The target was the bacterial small ribosomal subunit protein uS15.

Target sequence: MKRDQKKKIISSHGRHTKDTGSPEVQIAILSNRIESLSAHMKDHPKDEHSKRGLLGIVSKRRKLLNYMRTKKKEAYEVLINKLGIRK

Starting nanobody (numbered sequentially along the chain, like the target): QVQLVESGGGLVQAGGSLRLSCAASGRTFSILGMGWFRQAPGKEREIVGAIVWKYDFLYYADSVRGRVTISRDYAQNTVYLQMNSLKPEDTAVYYCAAWAPDDDYSPLDGGIIKYWGQGTQVTVSS

A model of the two together, with the target as the first chain:
């Protein structure tokens, strides 16, 4: 675990959190993934791994949307309209 | 599995223009979007702008307000950054980046930048 922990820290989080882009870009990327995974789940309703993945990225997008609604209200409204996200 | 190659950097006078290109090769079907970052000497890397495939969603950082345009050549898997009205403070190494799913990590981490180019130097003289 210790050896793998070191690799995980470098690979998954690193010291470059600013390299994930902006909240706007992250929400757009998550929205694309939500659509793809939702379509997959319609054809594969028993795929529990994909279902857990879908629930996780929906939750992450919700947190980012809440952040934007609180901190960047005008940008939030433009973003949800452009991406077709319900208010 | 994906390689990003930047080109188009160089020396330009203030007020000038440059067009950067980023060609993606390899297993590009997993790419969800591409974008540009820059890092000036002594500063942290910052996003310049990005395009997300699905929505043709374009994002530009406030610092490049009205001076840059990102476009895509889908047939050649190439993204461009057109920079106009360049200023000395735009001097930096410009990196191409690509977003893709991170299957090796948490499924909740849905927006990481998985691929980076080598960078291209842009120098704006006064």
């Amino acid at each position: 675990m210790k050896r793998d922990q070191k690799k995980k820290i470098i690979s998954s989080h690193g010291r470059h959190t600013k390299d994930t882009g902006s909240p706007e870009v992250q929400i757009a990327i998550l929205s694309n993934r939500i659509e793809s995974l939702s379509a997959h789940m319609k054809d594969h309703p028993k795929d529990e791994h994909s279902k857990r993945g879908l629930l996780g990225i929906v939750s992450k997008r919700r947190k980012l949307l809440n952040y934007m609604r609180t901190k960047k209200k005008e940008a939030y409204e433009v973003l949800i309209n452009k991406l077709g996200i319900r208010k | 599995q994906v390689q990003l190659v930047e080109s188009g950097g160089g020396l330009v006078q203030a007020g000038g223009s440059l067009r950067l290109s980023c060609a993606a090769s390899g297993r590009t079907f997993s790419i969800l979007g591409m974008g540009w970052f820059r890092q000036a000497p002594g500063k942290e890397r910052e996003i310049v702008g990005a395009i997300v495939w699905k929505y043709d969603f374009l994002y530009y950082a406030d610092s490049v307000r009205g001076r840059v345009t990102i476009s895509r050549d889908y047939a050649q898997n190439t993204v461009y950054l057109q920079m106009n009205s360049l200023k000395p403070e735009d001097t930096a190494v410009y990196y191409c980046a690509a977003w893709a799913p991170d299957d090796d990590y948490s499924p909740l981490d849905g927006g990481i930048i998985k691929y980076w180019g080598q960078g291209t130097q842009v120098t704006v003289s006064s």

All structures and binding outcomes here are computational predictions, not experimental measurements.

## Candidate 1: position 33

G33L, in CDR1, was strongly disfavored by the calculation. The binder's G33 had grazed target I29, and with leucine there the model could not place the nanobody reliably. Glycine has no side chain, so the likely explanation was a lack of room for anything as large as leucine.

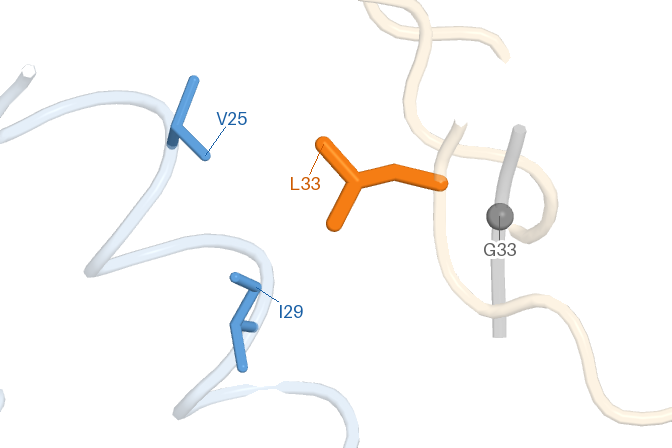
G33L near target V25 and I29, with the old side chain in gray, the new one in orange and target residues in blue. Throughout, dashed lines are the polar contacts of just the one model drawn; only those that persist from model to model count as bonds in the text.

## Candidate 2: CDR1 and CDR3

With L32W, Y105Q and G111L, the modelled interface deteriorated sharply. The binder's L32 had rested against target I29 and R33, its G111 had brushed I29, and its Y105 had made no consistent contact. No dependable arrangement emerged afterward. Added bulk from two directions may have crowded target I29, though the mutations could not be separated.

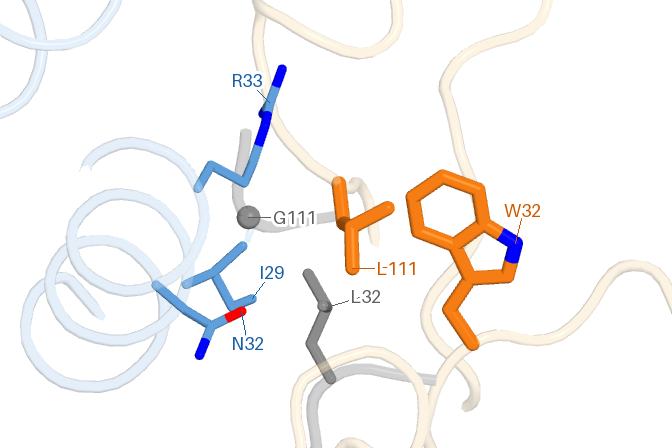
G111L and L32W beside target I29, N32 and R33.

## Candidate 3: positions 57, 105 and 113

F57Q, Y105F and I113E left predicted binding about level, and the starting design remained the incumbent. In CDR2, F57 had covered target E24, A28, L79, K82 and L83, whereas glutamine only skimmed A28, N32 and L83. In CDR3, F105 grazed target H49, and E113 gave up a faint contact with target D19. The nanobody moved and brought its I112 against target I29 and R33, perhaps compensating for the lost ring.

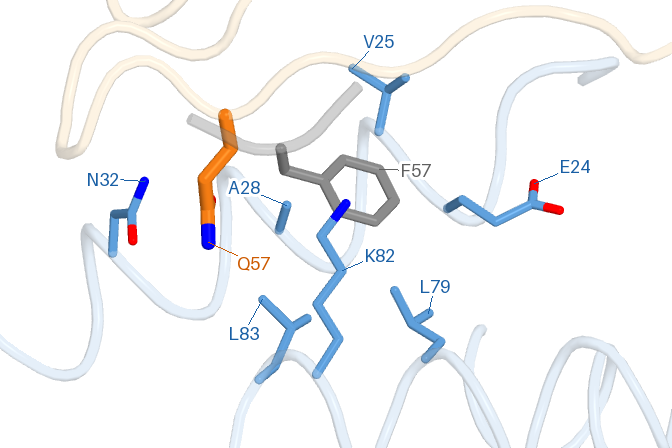
F57Q among target E24, V25, A28, N32, L79, K82 and L83.

## Candidate 4: positions 54, 99 and 107

K54S, W99H and P107F together were predicted to destabilize the complex. In CDR2, K54 had touched target N32 and formed a salt bridge with E35. In CDR3, W99 had covered target V25 and I29, while P107 lay lightly against R33 and G53. The variant's placement was uncertain, and losing either the charge pair or the broad indole surface could have contributed.

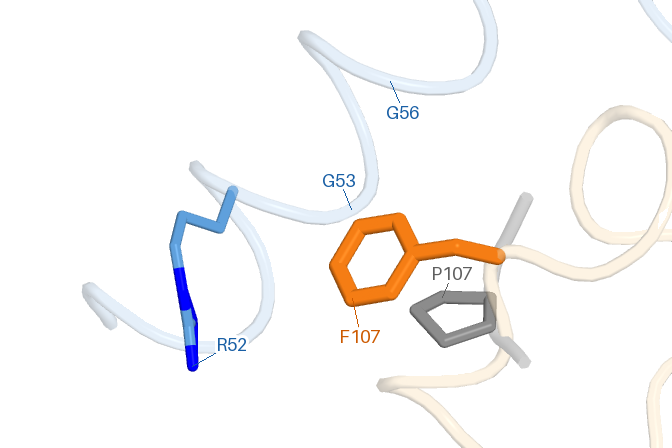
P107F near target R52, G53 and G56.

## Candidate 5: all three loops

A variant carrying L32Y, K54Q and Y105Q was less likely to bind, by the model, and yielded no trustworthy structure. Tyrosine put a large ring where leucine had met target I29 and R33, and neutral Q54 could not maintain a salt bridge to target E35. Either seemed a likelier cause than replacing the binder's Y105, which had no regular partner.

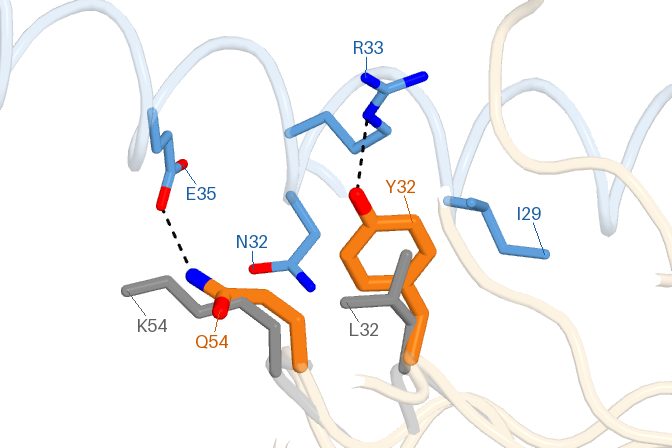
L32Y and K54Q with target I29, N32, R33 and E35.

## Candidate 6: CDR1 and CDR2

The combination of L32N, V52N and Y55L was computed to be highly unfavorable, with no well-defined complex. The binder's L32 and V52 had flanked target I29, with V52 also touching A28, and polar asparagines probably suited that greasy surface poorly. Its Y55 had hydrogen-bonded to target E35 and the backbone of S31 and N32, which a leucine side chain cannot do.

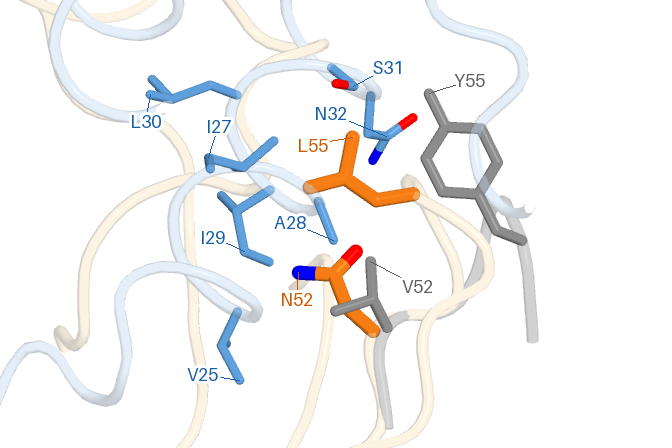
Y55L and V52N laid onto the earlier design's pose, with target V25 and I27 through N32.

## Candidate 7: position 57

F57Y was favored by the calculation and became the incumbent. Tyrosine kept the phenylalanine's contacts with target E24, A28, L79, K82 and L83, while the binder's Y55 lost its hydrogen bond to the backbone of target S31. A hydroxyl might suit a hydrophobic patch with charged edges, but no new bond appeared, so the contacts did not explain the gain.

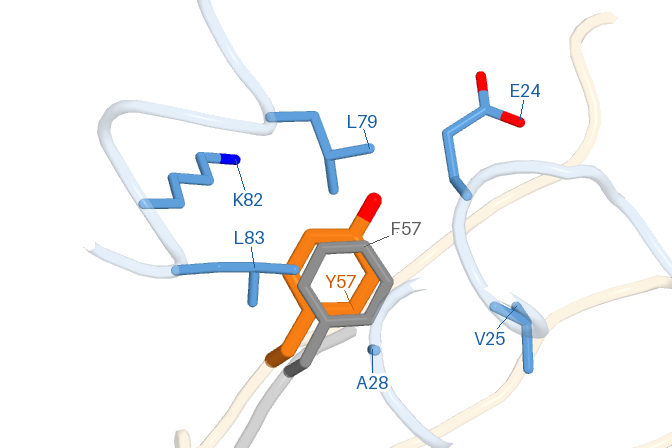
F57Y against target E24, V25, A28, L79, K82 and L83.

## Candidate 8: positions 32, 107 and 108

L32I, P107G and L108Q were predicted to stabilize the complex, and all three were carried forward. I32 stayed on target I29 and exchanged R33 for N32. G107 lightly touched target R33, L37, G53 and I57, where proline had grazed only R33. Neither residue at binder position 108 had a lasting contact.

As the nanobody resettled, its Y105 reached target L37 and its D109 formed a salt bridge with target R33. Glycine's flexibility may have let CDR3 fit more closely, although no mutation was tested alone.

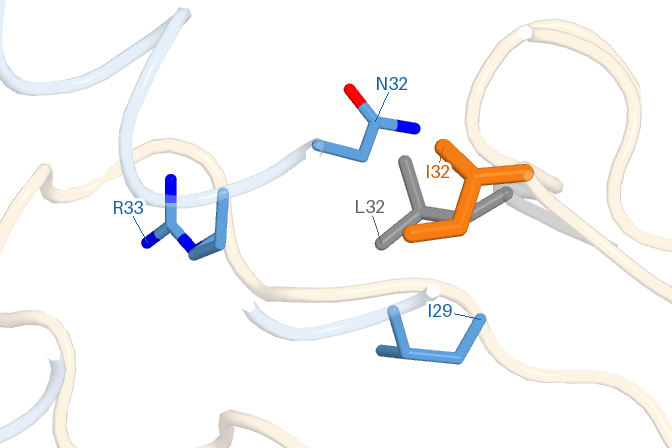
L32I next to target I29, N32 and R33.

## Candidate 9: position 29

F29S, in CDR1, was computed to be roughly neutral and was not kept. Neither side chain engaged the target consistently. The binder moved and lost the salt bridge from its D109 to target R33, suggesting that this pair was dispensable.

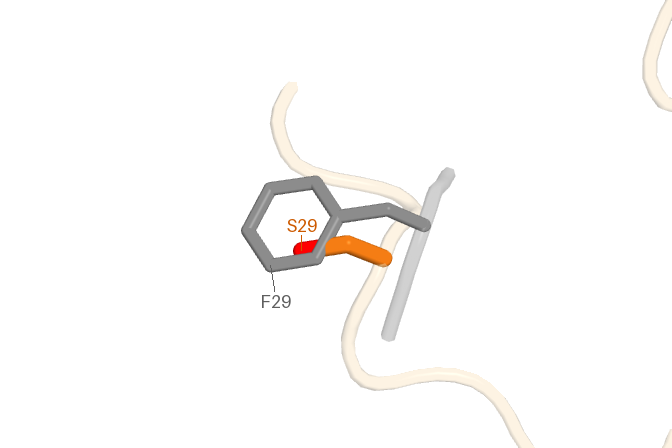
F29S, with no target residue close enough to be drawn.

## Candidate 10: positions 54, 55 and 112

The modelled interface deteriorated with K54T, Y55S and I112N. T54 hydrogen-bonded to target N32 but gave up the salt bridge to E35. The binder's Y55 had lain against target A28, S31 and L83 and bonded to N32 and E35, whereas serine merely brushed K82 and L83. N112 gained contact with target T20, apparently too little to offset the CDR2 losses.

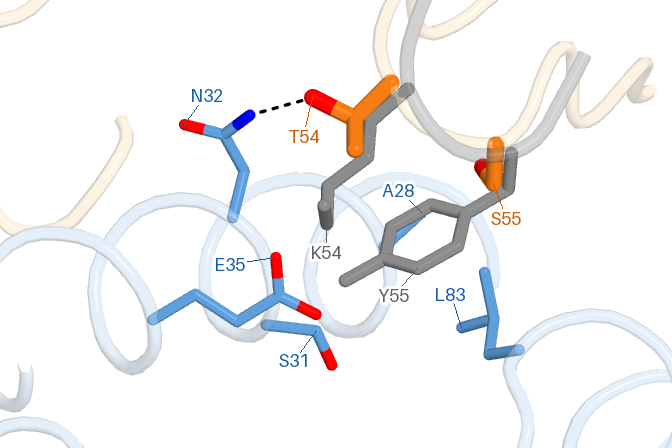
Y55S and K54T near target A28, S31, N32, E35 and L83.

## Candidate 11: positions 52, 55 and 110

V52L, Y55A and G110D made the nanobody much less likely to bind, by the model. L52 retained valine's contacts with target A28 and I29, but A55 lost tyrosine's hydrogen bonds and only grazed target K82. In the altered orientation, D110 formed a salt bridge with target K60, replacing glycine's backbone hydrogen bond. Losing the tyrosine was a plausible cause, and the new charge pair did not rescue the combination.

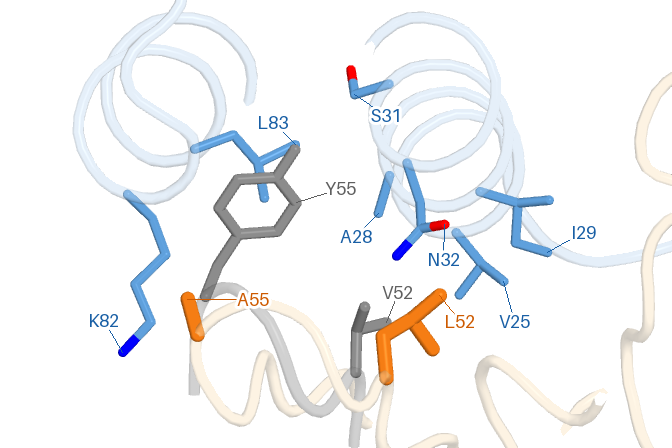
Y55A and V52L with target V25, A28, I29, S31, N32, K82 and L83.

## Candidate 12: position 99

W99M was predicted to destabilize the complex severely. The binder's tryptophan had spanned target V25 and I29, and with methionine the model found no convincing fit. Since methionine is also hydrophobic, the site probably needed the indole's size and flat shape, consistent with the earlier histidine variant.

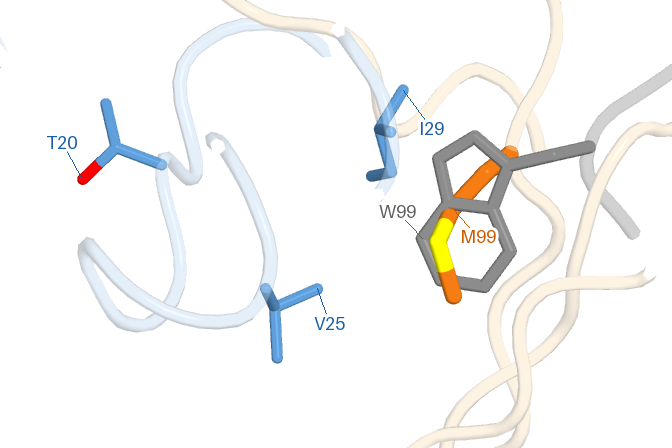
W99M beside target T20, V25 and I29.

## Candidate 13: positions 52, 59 and 111

Together, V52L, Y59N and G111S were disfavored by the calculation. L52 again kept target A28 and I29. In CDR2, Y59 had covered target S22, E24 and V25, but the shorter asparagine held only V25. S111 brushed target I10, S11, S12 and R33, a different set from glycine's D19, T20, I29 and L30. The repositioned binder also lost its Y105 contacts with target L37 and H40, so the cost may have been spread across both loops.

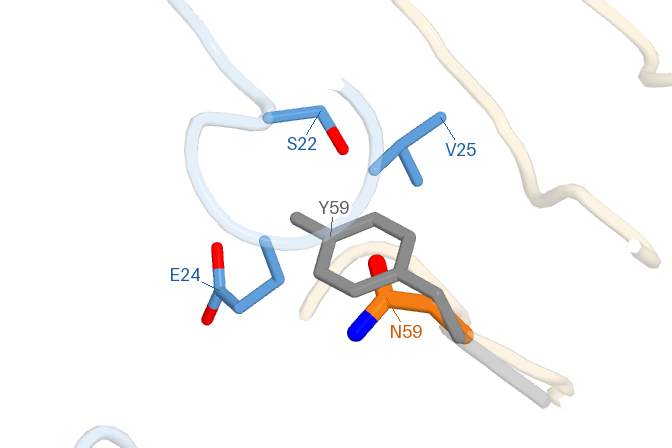
Y59N near target S22, E24 and V25.

## Candidate 14: positions 55, 57 and 109

Y55S, Y57N and D109T were computed to be unfavorable. S55 hydrogen-bonded to target N32, while N57 touched only L83, abandoning tyrosine's contacts with target E24, A28, L79 and K82. T109 replaced the salt bridge to target R33 with a backbone hydrogen bond. The nanobody reoriented and gained hydrogen bonds to target N32, K82 and T20, but these apparently could not replace two aromatic rings.

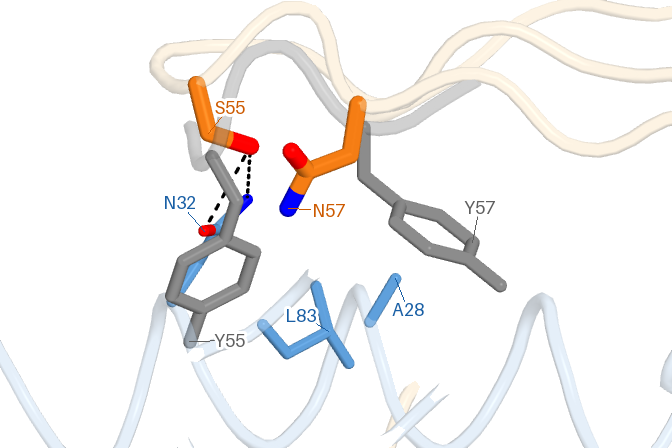
Y55S and Y57N with target A28, N32 and L83, the old binder laid onto the new pose.

## Candidate 15: positions 105, 109 and 113

The calculation was essentially indifferent to Y105S, D109P and I113K, so the incumbent stood. S105 lost tyrosine's contacts with target L37, H40 and S50, and K113 lost isoleucine's hold on target D19. P109 traded the salt bridge to target R33 for a backbone hydrogen bond and met H49 and S50. With the binder's I112 also moving onto target I29 and R33, CDR3 seemed to have found an equivalent arrangement.

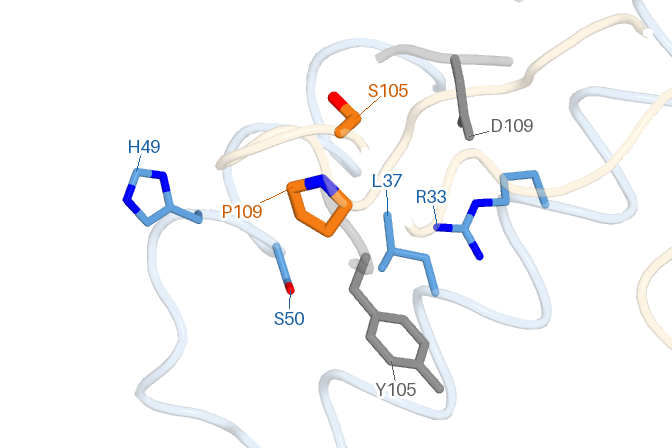
D109P and Y105S with target R33, L37, H49 and S50, the old binder laid onto the new pose.

## Candidate 16: positions 59, 104 and 112

Y59L, D104N and I112F were strongly disfavored by the calculation, leaving the binder's position unresolved. Its D104 had only skimmed target R33 and S50, and its I112 had grazed D19. Y59 had made the firmer contacts, with target S22, E24 and V25, so losing that ring was a reasonable suspect, though a bulkier F112 could also have interfered.

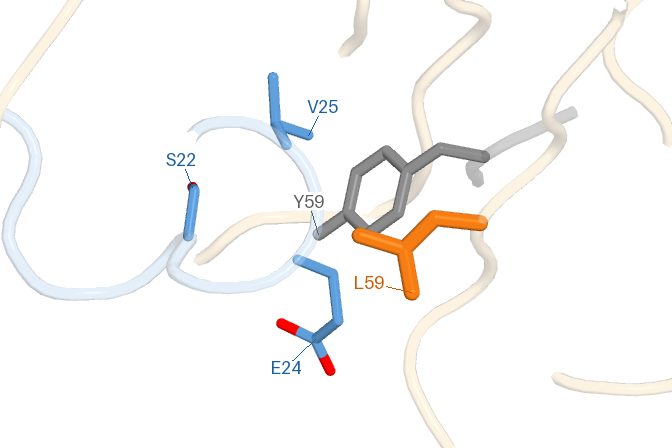
Y59L beside target S22, E24 and V25.

## Candidate 17: position 52

After V52Y, the modelled interface deteriorated drastically, and no reliable complex was found. The binder's valine had sat against target A28 and I29, where tyrosine probably had too little room. Leucine had preserved those contacts but appeared only in losing combinations, so even modest enlargement had shown no benefit.

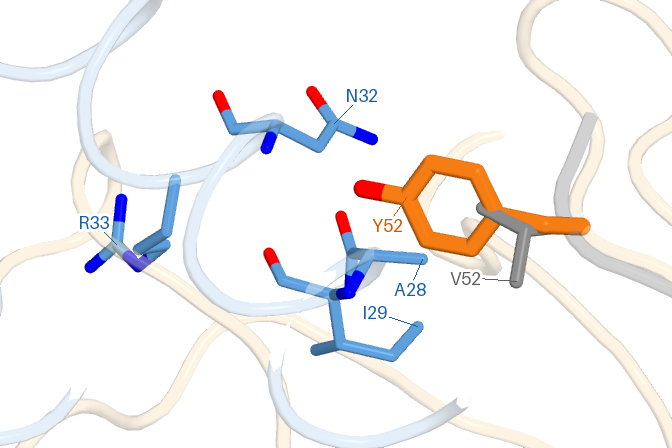
V52Y laid onto the earlier design's pose, with target A28, I29, N32 and R33.

## Candidate 18: positions 106, 113 and 114

S106G, I113R and K114I, all in CDR3, were computed to be favorable and were kept. G106 brushed target S50 as well as serine's neighbors, H49 and G53. R113 gave up isoleucine's contact and backbone hydrogen bond with target D19, while I114 settled against target T20, where lysine had lacked a partner.

The binder adjusted so that its framework F37 also met target T20, its D104 hydrogen-bonded to target H49, and its Y55 regained the bond to target S31's backbone. The salt bridge from D109 to target R33 disappeared. Better nonpolar cover of T20 and a more flexible loop were possible explanations, but neither was isolated.

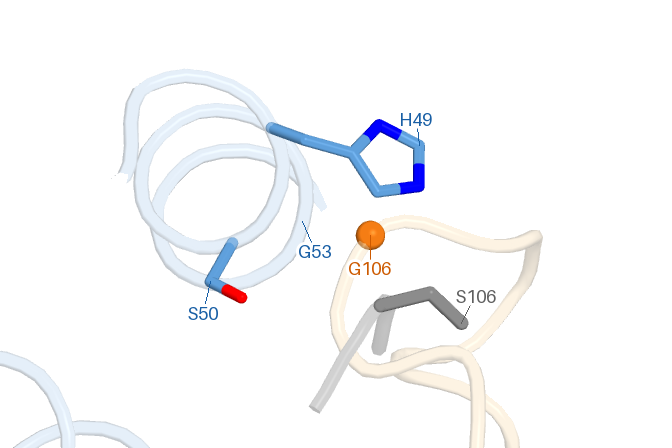
S106G near target H49, S50 and G53.

## What the predictions favored

Candidate 18 was the best design overall, combining L32I, F57Y, S106G, P107G, L108Q, I113R and K114I. It had a confidently modelled interface and was far more likely to bind than the starting nanobody, by the model.

Final sequence: QVQLVESGGGLVQAGGSLRLSCAASGRTFSIIGMGWFRQAPGKEREIVGAIVWKYDYLYYADSVRGRVTISRDYAQNTVYLQMNSLKPEDTAVYYCAAWAPDDDYGGQDGGIRIYWGQGTQVTVSS

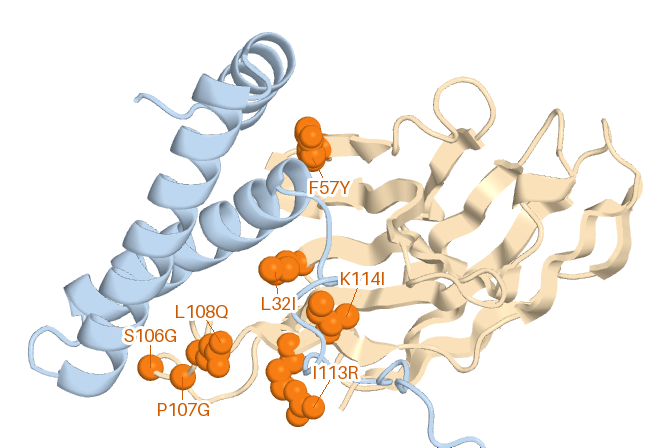
The final complex, with the target in pale blue, the binder in pale orange and side chains that differ from the start as orange spheres.

The predictions favored close hydrophobic cover of target V25, A28 and I29, using compact aliphatic residues at binder positions 32 and 52, glycine at 33 and tryptophan at 99. Around that core they favored CDR2 tyrosines: Y55 bonding to target S31, N32 and E35, Y57 covering E24, A28, L79 and K82, and Y59 covering S22, E24 and V25. A positive charge at binder position 54 complemented target E35. The evidence for positions 32, 54, 55 and 59 came only from combined mutations.

Away from W99, CDR3 was more adaptable. The best design had glycines at 106 and 107, Y105 against target L37 and H40, I112 against I29 and R33, and I114 against T20. Salt bridges joined its D109 to target K60 and its framework R45 to target D19, though D109 had proved replaceable in an earlier design.

The predictions argued against adding bulk at binder positions 33 or 52, shrinking W99, or giving up Y55 or Y59 in exchange for new polar contacts elsewhere.